# Mutations in a minibinder against riboflavin kinase

The target is riboflavin kinase from unclassified Candidatus Bathyarchaeota.

Target sequence: MFHYFGEGTLPETLVIKGKVFSGSGEGAKYVKLPWVKKQIAAKCGFTPYPGTLNVRLVEKNFVLKDLAKKVKAVEISSKEGFCRGVCFRAIFKDSTECVIVLPEITGYPDNIVEIVAPVNLREKFGLKDGETVEVKIVLE

Starting binder: SLLYWQLRAARERGNLLAPYLMAAQLAAVDEGLSPEEAARRKSEEFARDNGLPPSPDVFRRIRDAVEQ

The predicted pose of the binder on its target:
Amino acid sequence: MFHYFGEGTLPETLVIKGKVFSGSGEGAKYVKLPWVKKQIAAKCGFTPYPGTLNVRLVEKNFVLKDLAKKVKAVEISSKEGFCRGVCFRAIFKDSTECVIVLPEITGYPDNIVEIVAPVNLREKFGLKDGETVEVKIVLE
Amino acid sequence: SLLYWQLRAARERGNLLAPYLMAAQLAAVDEGLSPEEAARRKSEEFARDNGLPPSPDVFRRIRDAVEQ
């Protein structure tokens, strides 16, 4: 359960929980694009593994889009034909720095987060579909 | 996935070229194609798929997308 009482009272991190699921497999292709990879490396400080971890949130009252209104997210500028996006800095399972990518696309699901990290998170943590994971979003 | 949603958004806007821009960039990464090689391939595919003559503008837009 999350509570906000103004800018001076925001917590340093926000913990969200969700269940791992398998996507269509196209997430790796987006992160492979040079302009995506370069911006994540330059703006977030790590070279991304070419893939995403997909998590369906169990939090009923959390919407990532609403969080973007309250914190400064990192912009991923777009190339011709693409929509821009934003990244939220995060920590996966208290050990791995990562980002949550939110495209600025009407209809993108409110209950899904796609996580980009410097390593294959499924392999590093032995994750299976349906497994509950925690992610800490950095709220600077 | 993120790419799926990007392609879906492009289709809703009527942007016929966006899939070819994406495919050219991916081909350059996966196959090691130069910007010119990727643009030549994908501009020809665009023309064929849409029943259009080859367009220097389409070639240039694809090449520029790959170069960056």

All structures and changes in binding described here are computed, not measured.

## The first two helices

The first mutant is Trp5Tyr/Leu21Ile/Ala23Glu/Leu52Glu. Binder Trp5, in helix 1, lies against the target loop residues Ile105, Gly107, Tyr108 and Pro109, and Leu21, in helix 2, touches target Glu80. Ala23 and Leu52 have no lasting target contact. The combination is a predicted winner for binding, by a wide margin. Tyr5 and Ile21 keep the same partners, and neither glutamate engages the target. Binder Gln25 gains contact with target Pro34 and loses a hydrogen bond to target Trp35. No single mutation can be credited, and all four pass into the parent, the best design so far.

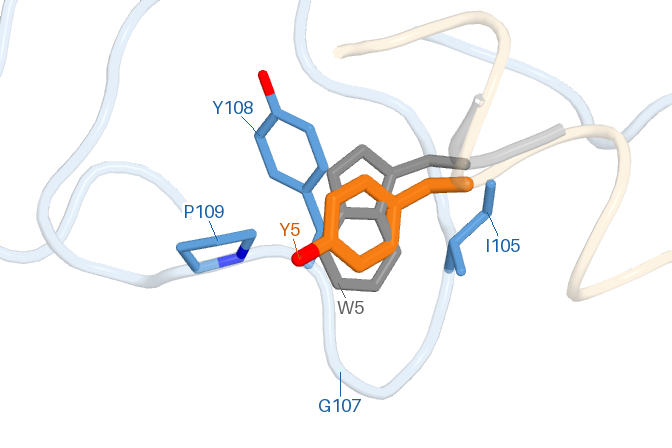
Trp5Tyr beside target Ile105, Gly107, Tyr108 and Pro109, with the old side chain gray, the new one orange and target residues blue. Dashes in these pictures mark polar contacts in a single prediction; the text counts only contacts that most of the models share.

Ala18Ser alters a helix 2 residue that rests on target Gly81. In the model, it appears to impair binding severely. No reliable bound arrangement emerges, so the cause is uncertain, but a hydroxyl may be costly to bury so close to the target loop.

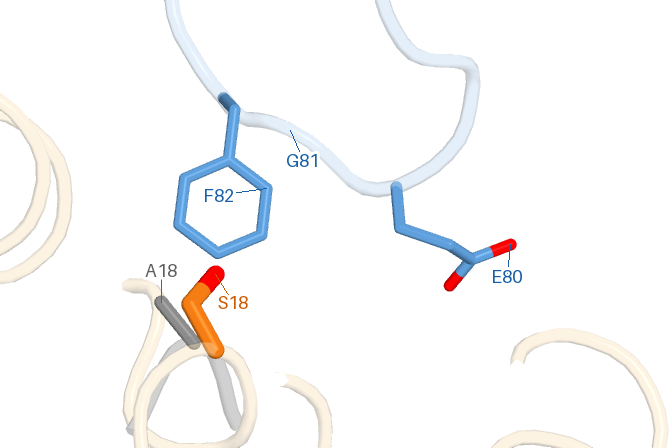
Ala18Ser with target Glu80, Gly81 and Phe82.

Met22Gln replaces a helix 2 side chain lying against target Phe82. Predicted binding deteriorates sharply. The mutant cannot be placed on the target with confidence, though a polar amide is plausibly a poorer partner than methionine for an aromatic ring.

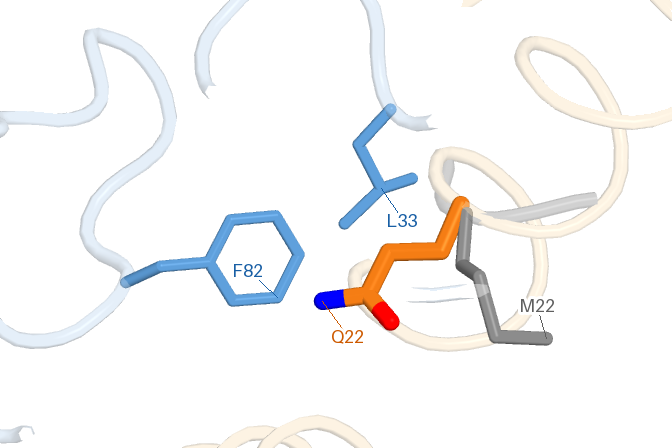
Met22Gln with target Leu33 and Phe82.

Leu2Ile changes a helix 1 residue that sits among target Tyr30, Val101, Pro103, Tyr108 and Glu114, with a hydrogen bond from its backbone to Glu114. The mutation is expected to help binding and joins the parent. Ile2 retains all these contacts, and binder Leu3 now reaches target Tyr30. Branching nearer the backbone may fit this largely hydrophobic pocket better.

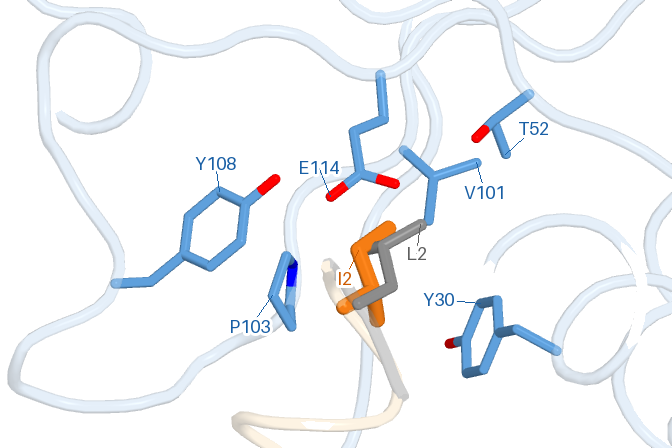
Leu2Ile among target Tyr30, Val101, Pro103, Tyr108 and Glu114.

## Helix 2 and the binder's loops

Gln25Leu removes an amide from helix 2, where it touches target Pro34. It is a predicted loser, by a large margin. Leu25 meets target Leu33, Pro34 and Trp35, but binder Ala18 leaves target Gly81, and binder Asn15 loses its hydrogen bond to target Glu80. The branched side chain may gain local contact by shifting the helix unfavorably.

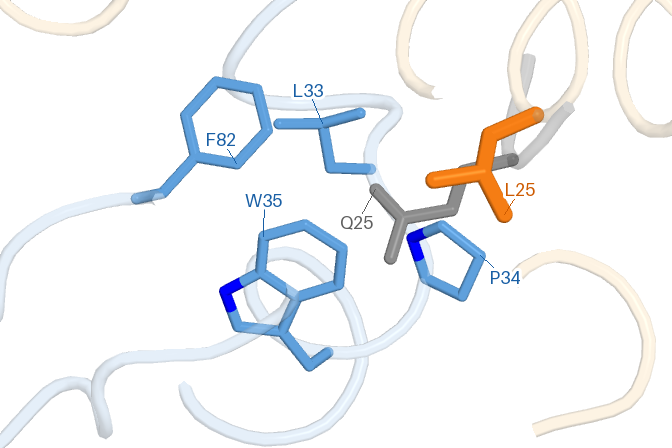
Gln25Leu with target Leu33, Pro34, Trp35 and Phe82.

Asn15Trp/Leu26Tyr/Asp30Ile/Gln68Gly changes both loop and helix 2 residues. In the parent, Asn15 bonds to target Glu80, Leu26 lies against target Lys29, Lys32 and Leu33, and Asp30 forms a salt bridge with that Lys32. Gln68 touches target Ser78 and Lys79 and bonds to the target backbone at Ser77 and Lys79. Modeling suggests that the set greatly impairs binding. It yields no dependable complex. Removing several polar partners could be responsible, but the individual effects cannot be separated.

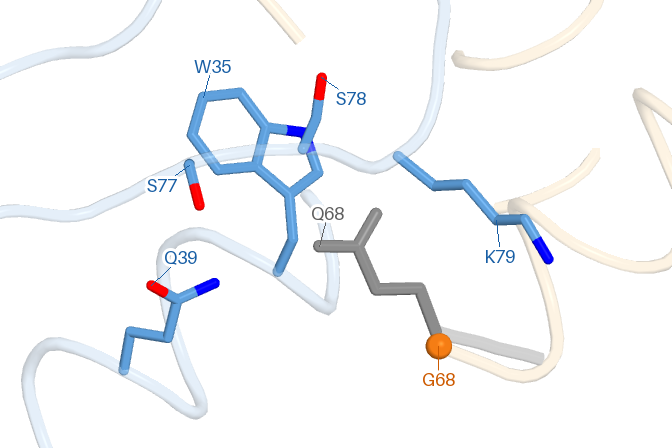
Gln68Gly near target Ser77, Ser78 and Lys79, with the mutant laid onto the parent's pose.

Ala18Ser is tried on the parent that now carries Ile2, again replacing the methyl against target Gly81. Computed binding falls steeply. This time Ser18 is seen to hydrogen-bond to the Gly81 backbone, while binder Asn15 loses target Glu80 and binder Ala9 loses target Ile105. The new bond apparently does not repay the burial of a hydroxyl and the disturbance around it.

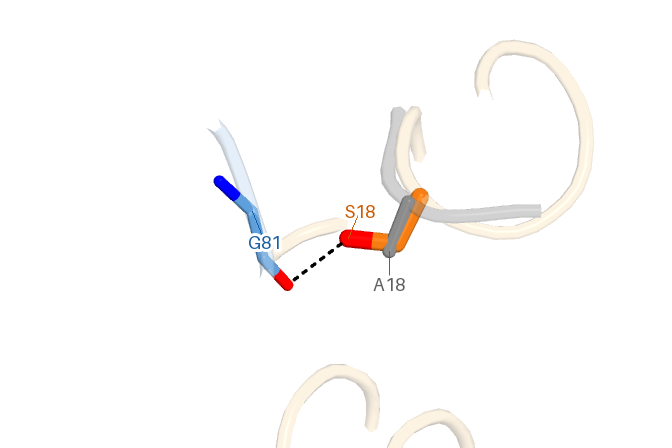
Ala18Ser beside target Gly81.

Leu26Ile moves the branch point of the side chain facing target Lys29, Lys32 and Leu33. For this binder, it is predicted to hinder binding. Ile26 keeps those neighbors, but binder Val29 parts from target Pro34, and the bond from binder Asn15 to target Glu80 disappears. Leucine's particular shape may matter here more than hydrophobicity alone.

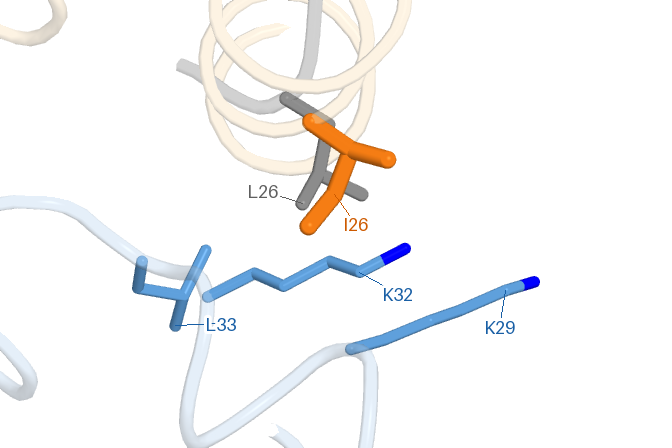
Leu26Ile with target Lys29, Lys32 and Leu33.

Val29Trp enlarges a helix 2 residue that rests on target Pro34. The prediction places it far behind the parent. Trp29 lies against target Lys32 and Lys37 instead, and binder Ala9, Asn15 and Ala18 each lose a contact. The indole is probably too large for the valine's place, which could displace distant parts of the binder.

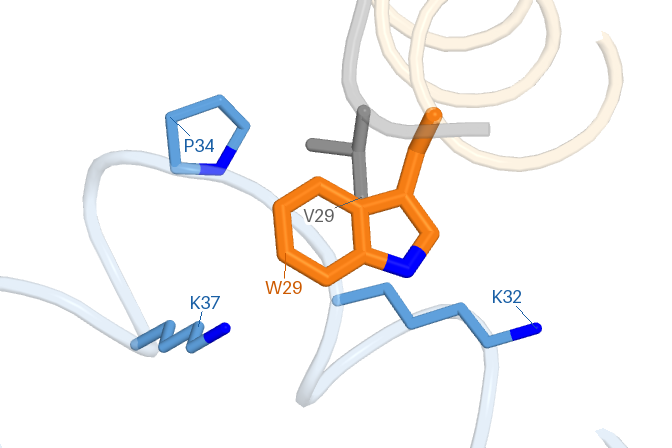
Val29Trp with target Lys32, Pro34 and Lys37.

## Helix 1 at target Cys83

Gln6Asn shortens a side chain that touches target Phe82, Cys83 and Ile105 and hydrogen-bonds to the Cys83 backbone. As modeled, it appears to weaken binding greatly. Asn6 keeps the bond but no longer packs against Cys83, while binder Leu3 loses target Tyr30 and binder Ala9 loses target Ile105. Holding the bond with a shorter reach may pull helix 1 out of position.

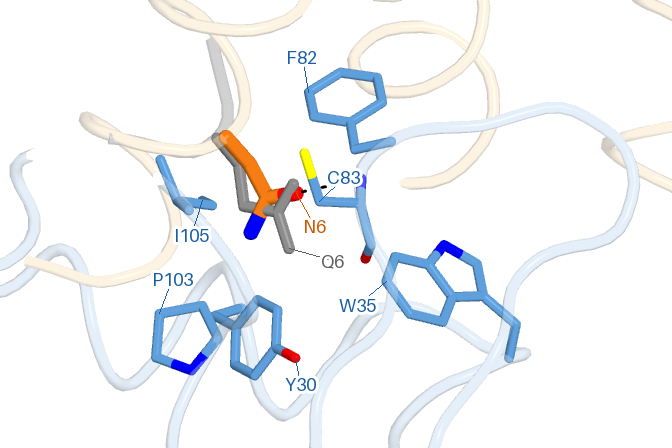
Gln6Asn with target Tyr30, Phe82, Cys83 and Ile105.

Gln6Leu exchanges the same Cys83-bonded amide for a hydrocarbon of similar size. Binding is expected to deteriorate markedly. Leu6 touches target Tyr30, Cys83 and Ile105, but the hydrogen bond and the contact with target Phe82 are gone. A target backbone group may be left covered without a polar partner.

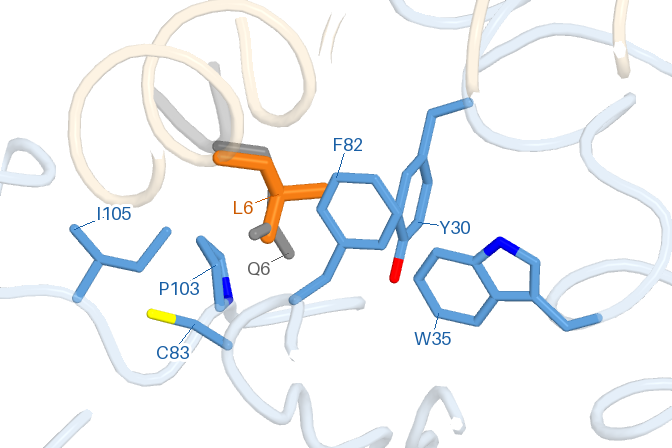
Gln6Leu with target Tyr30, Phe82, Cys83 and Ile105.

## The helical faces and the C terminus

Leu26Phe introduces a ring where leucine meets target Lys29, Lys32 and Leu33. It strongly hinders predicted binding. Phe26 has the same partners and nothing is lost elsewhere, so the contacts do not explain the result. As with isoleucine, a poorer match in shape is possible.

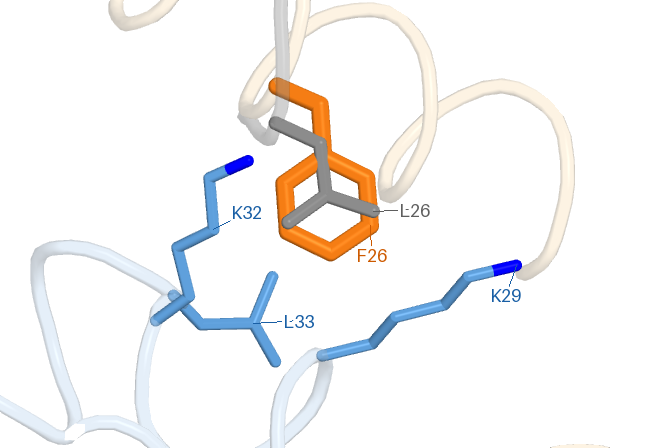
Leu26Phe with target Lys29, Lys32 and Leu33.

Gln25Val puts a short, branched side chain in place of the glutamine touching target Pro34. In the computed comparison, it loses heavily. Val25 reaches target Leu33, Pro34 and Trp35, but binder Leu26 separates from Leu33 and the contacts of binder Gln68 rearrange. Like leucine, valine may crowd this site with its branches.

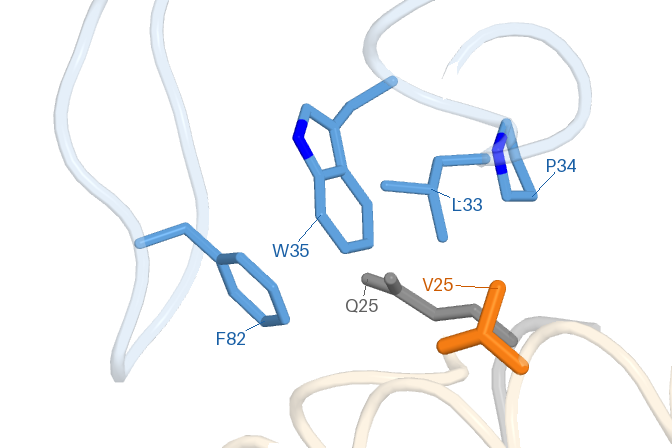
Gln25Val with target Leu33, Pro34, Trp35 and Phe82.

Gln68Lys replaces the terminal residue, which bonds to the target backbone at Ser77 and Lys79. The model indicates much weaker binding. Lys68 leaves that loop and only grazes target Pro34 and Lys38. Lysine cannot both donate and accept hydrogen bonds as an amide does, and nearby target lysines may repel it.

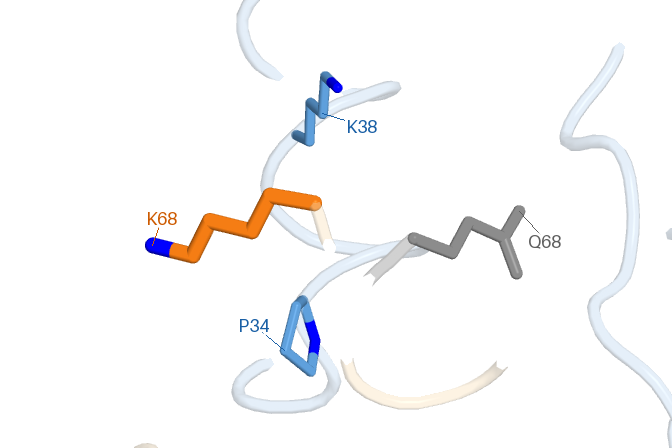
Gln68Lys near target Pro34 and Lys38, with the parent laid onto the mutant's pose.

Gln25Ala trims the side chain against target Pro34 to a methyl. Predicted binding improves, and the mutation is carried forward. Ala25 touches target Pro34 and Trp35, binder Ala18 and Ile21 gain target Phe82, and binder Asn15 gains target Gly81, although binder Gln68 loses contacts. Given the leucine and valine results, a small, unbranched residue probably lets helix 2 settle more snugly.

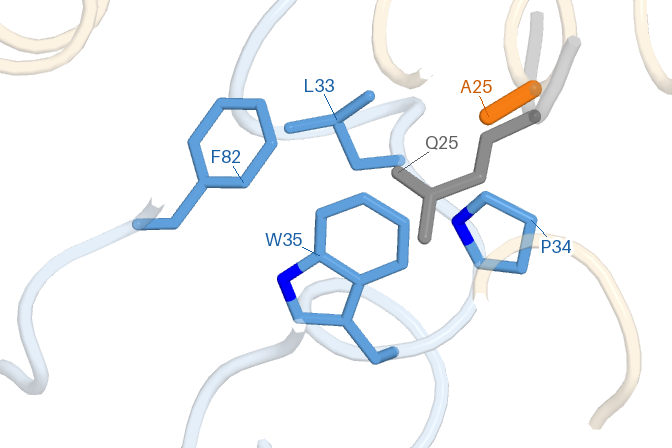
Gln25Ala with target Leu33, Pro34, Trp35 and Phe82.

Gln6Phe substitutes an aromatic ring for the amide that bonds to target Cys83 and touches target Phe82 and Ile105. It is predicted to hinder binding relative to the Ala25 parent. Phe6 spreads across target Tyr30, Phe82, Cys83, Arg84, Pro103 and Ile105, but the hydrogen bond is lost, and binder Leu3 and Tyr5 each give up a contact. Broader packing seems to compensate only in part.

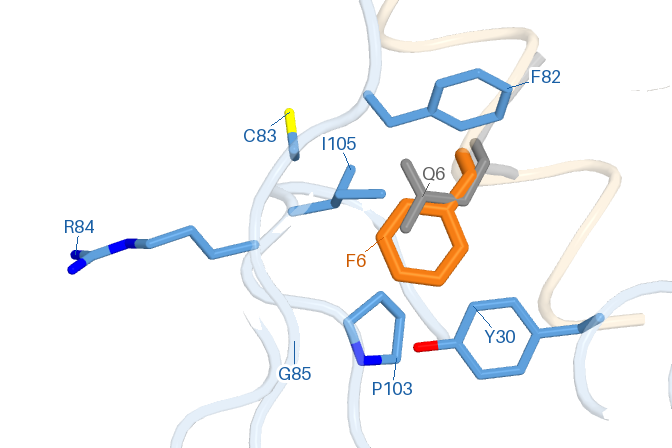
Gln6Phe among target Tyr30, Phe82, Cys83, Arg84, Pro103 and Ile105.

## The whole interface

The best design is Leu2Ile/Trp5Tyr/Leu21Ile/Ala23Glu/Gln25Ala/Leu52Glu. It is predicted to bind far better than the starting binder, with a confidently modeled interface.

Final binder: SILYYQLRAARERGNLLAPYIMEAALAAVDEGLSPEEAARRKSEEFARDNGEPPSPDVFRRIRDAVEQ

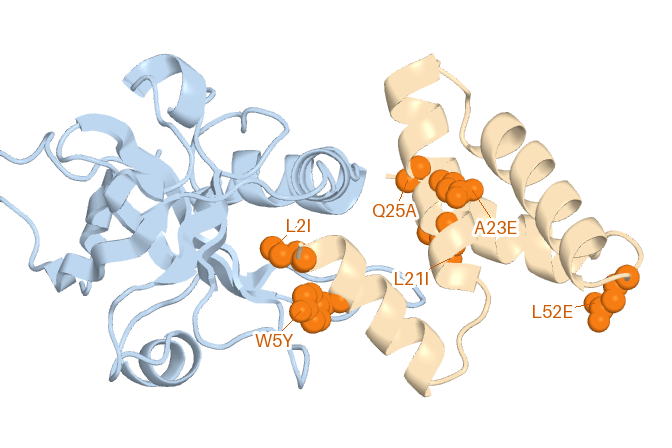
The final complex, with the target pale blue, the binder pale orange and side chains that differ from the start as orange spheres.

On binder helix 1, the predictions favor isoleucine at position 2 for the pocket around target Tyr30, Val101 and Pro103, and glutamine at position 6, whose length and amide suit the target Cys83 backbone. Binder Tyr5 covers the target loop from Ile105 to Pro109, though its benefit, like that of binder Ile21, is not isolated.

On helix 2, they favor alanine at 18 against target Gly81 and Phe82, and alanine at 25 against target Pro34 and Trp35. Methionine at 22, leucine at 26 and valine at 29 outperform the alternatives tried. The best design also keeps polar links from binder Asn15 and Arg61 to target Glu80, and from binder Asp30 to target Lys32.

The predictions disfavor polar replacements at binder positions 18 and 22, branched residues at 25, isoleucine at 26, aromatic rings at 26 and 29, and lysine at 68. Extra contacts at one position are a poor guide when they come at the expense of the fit elsewhere.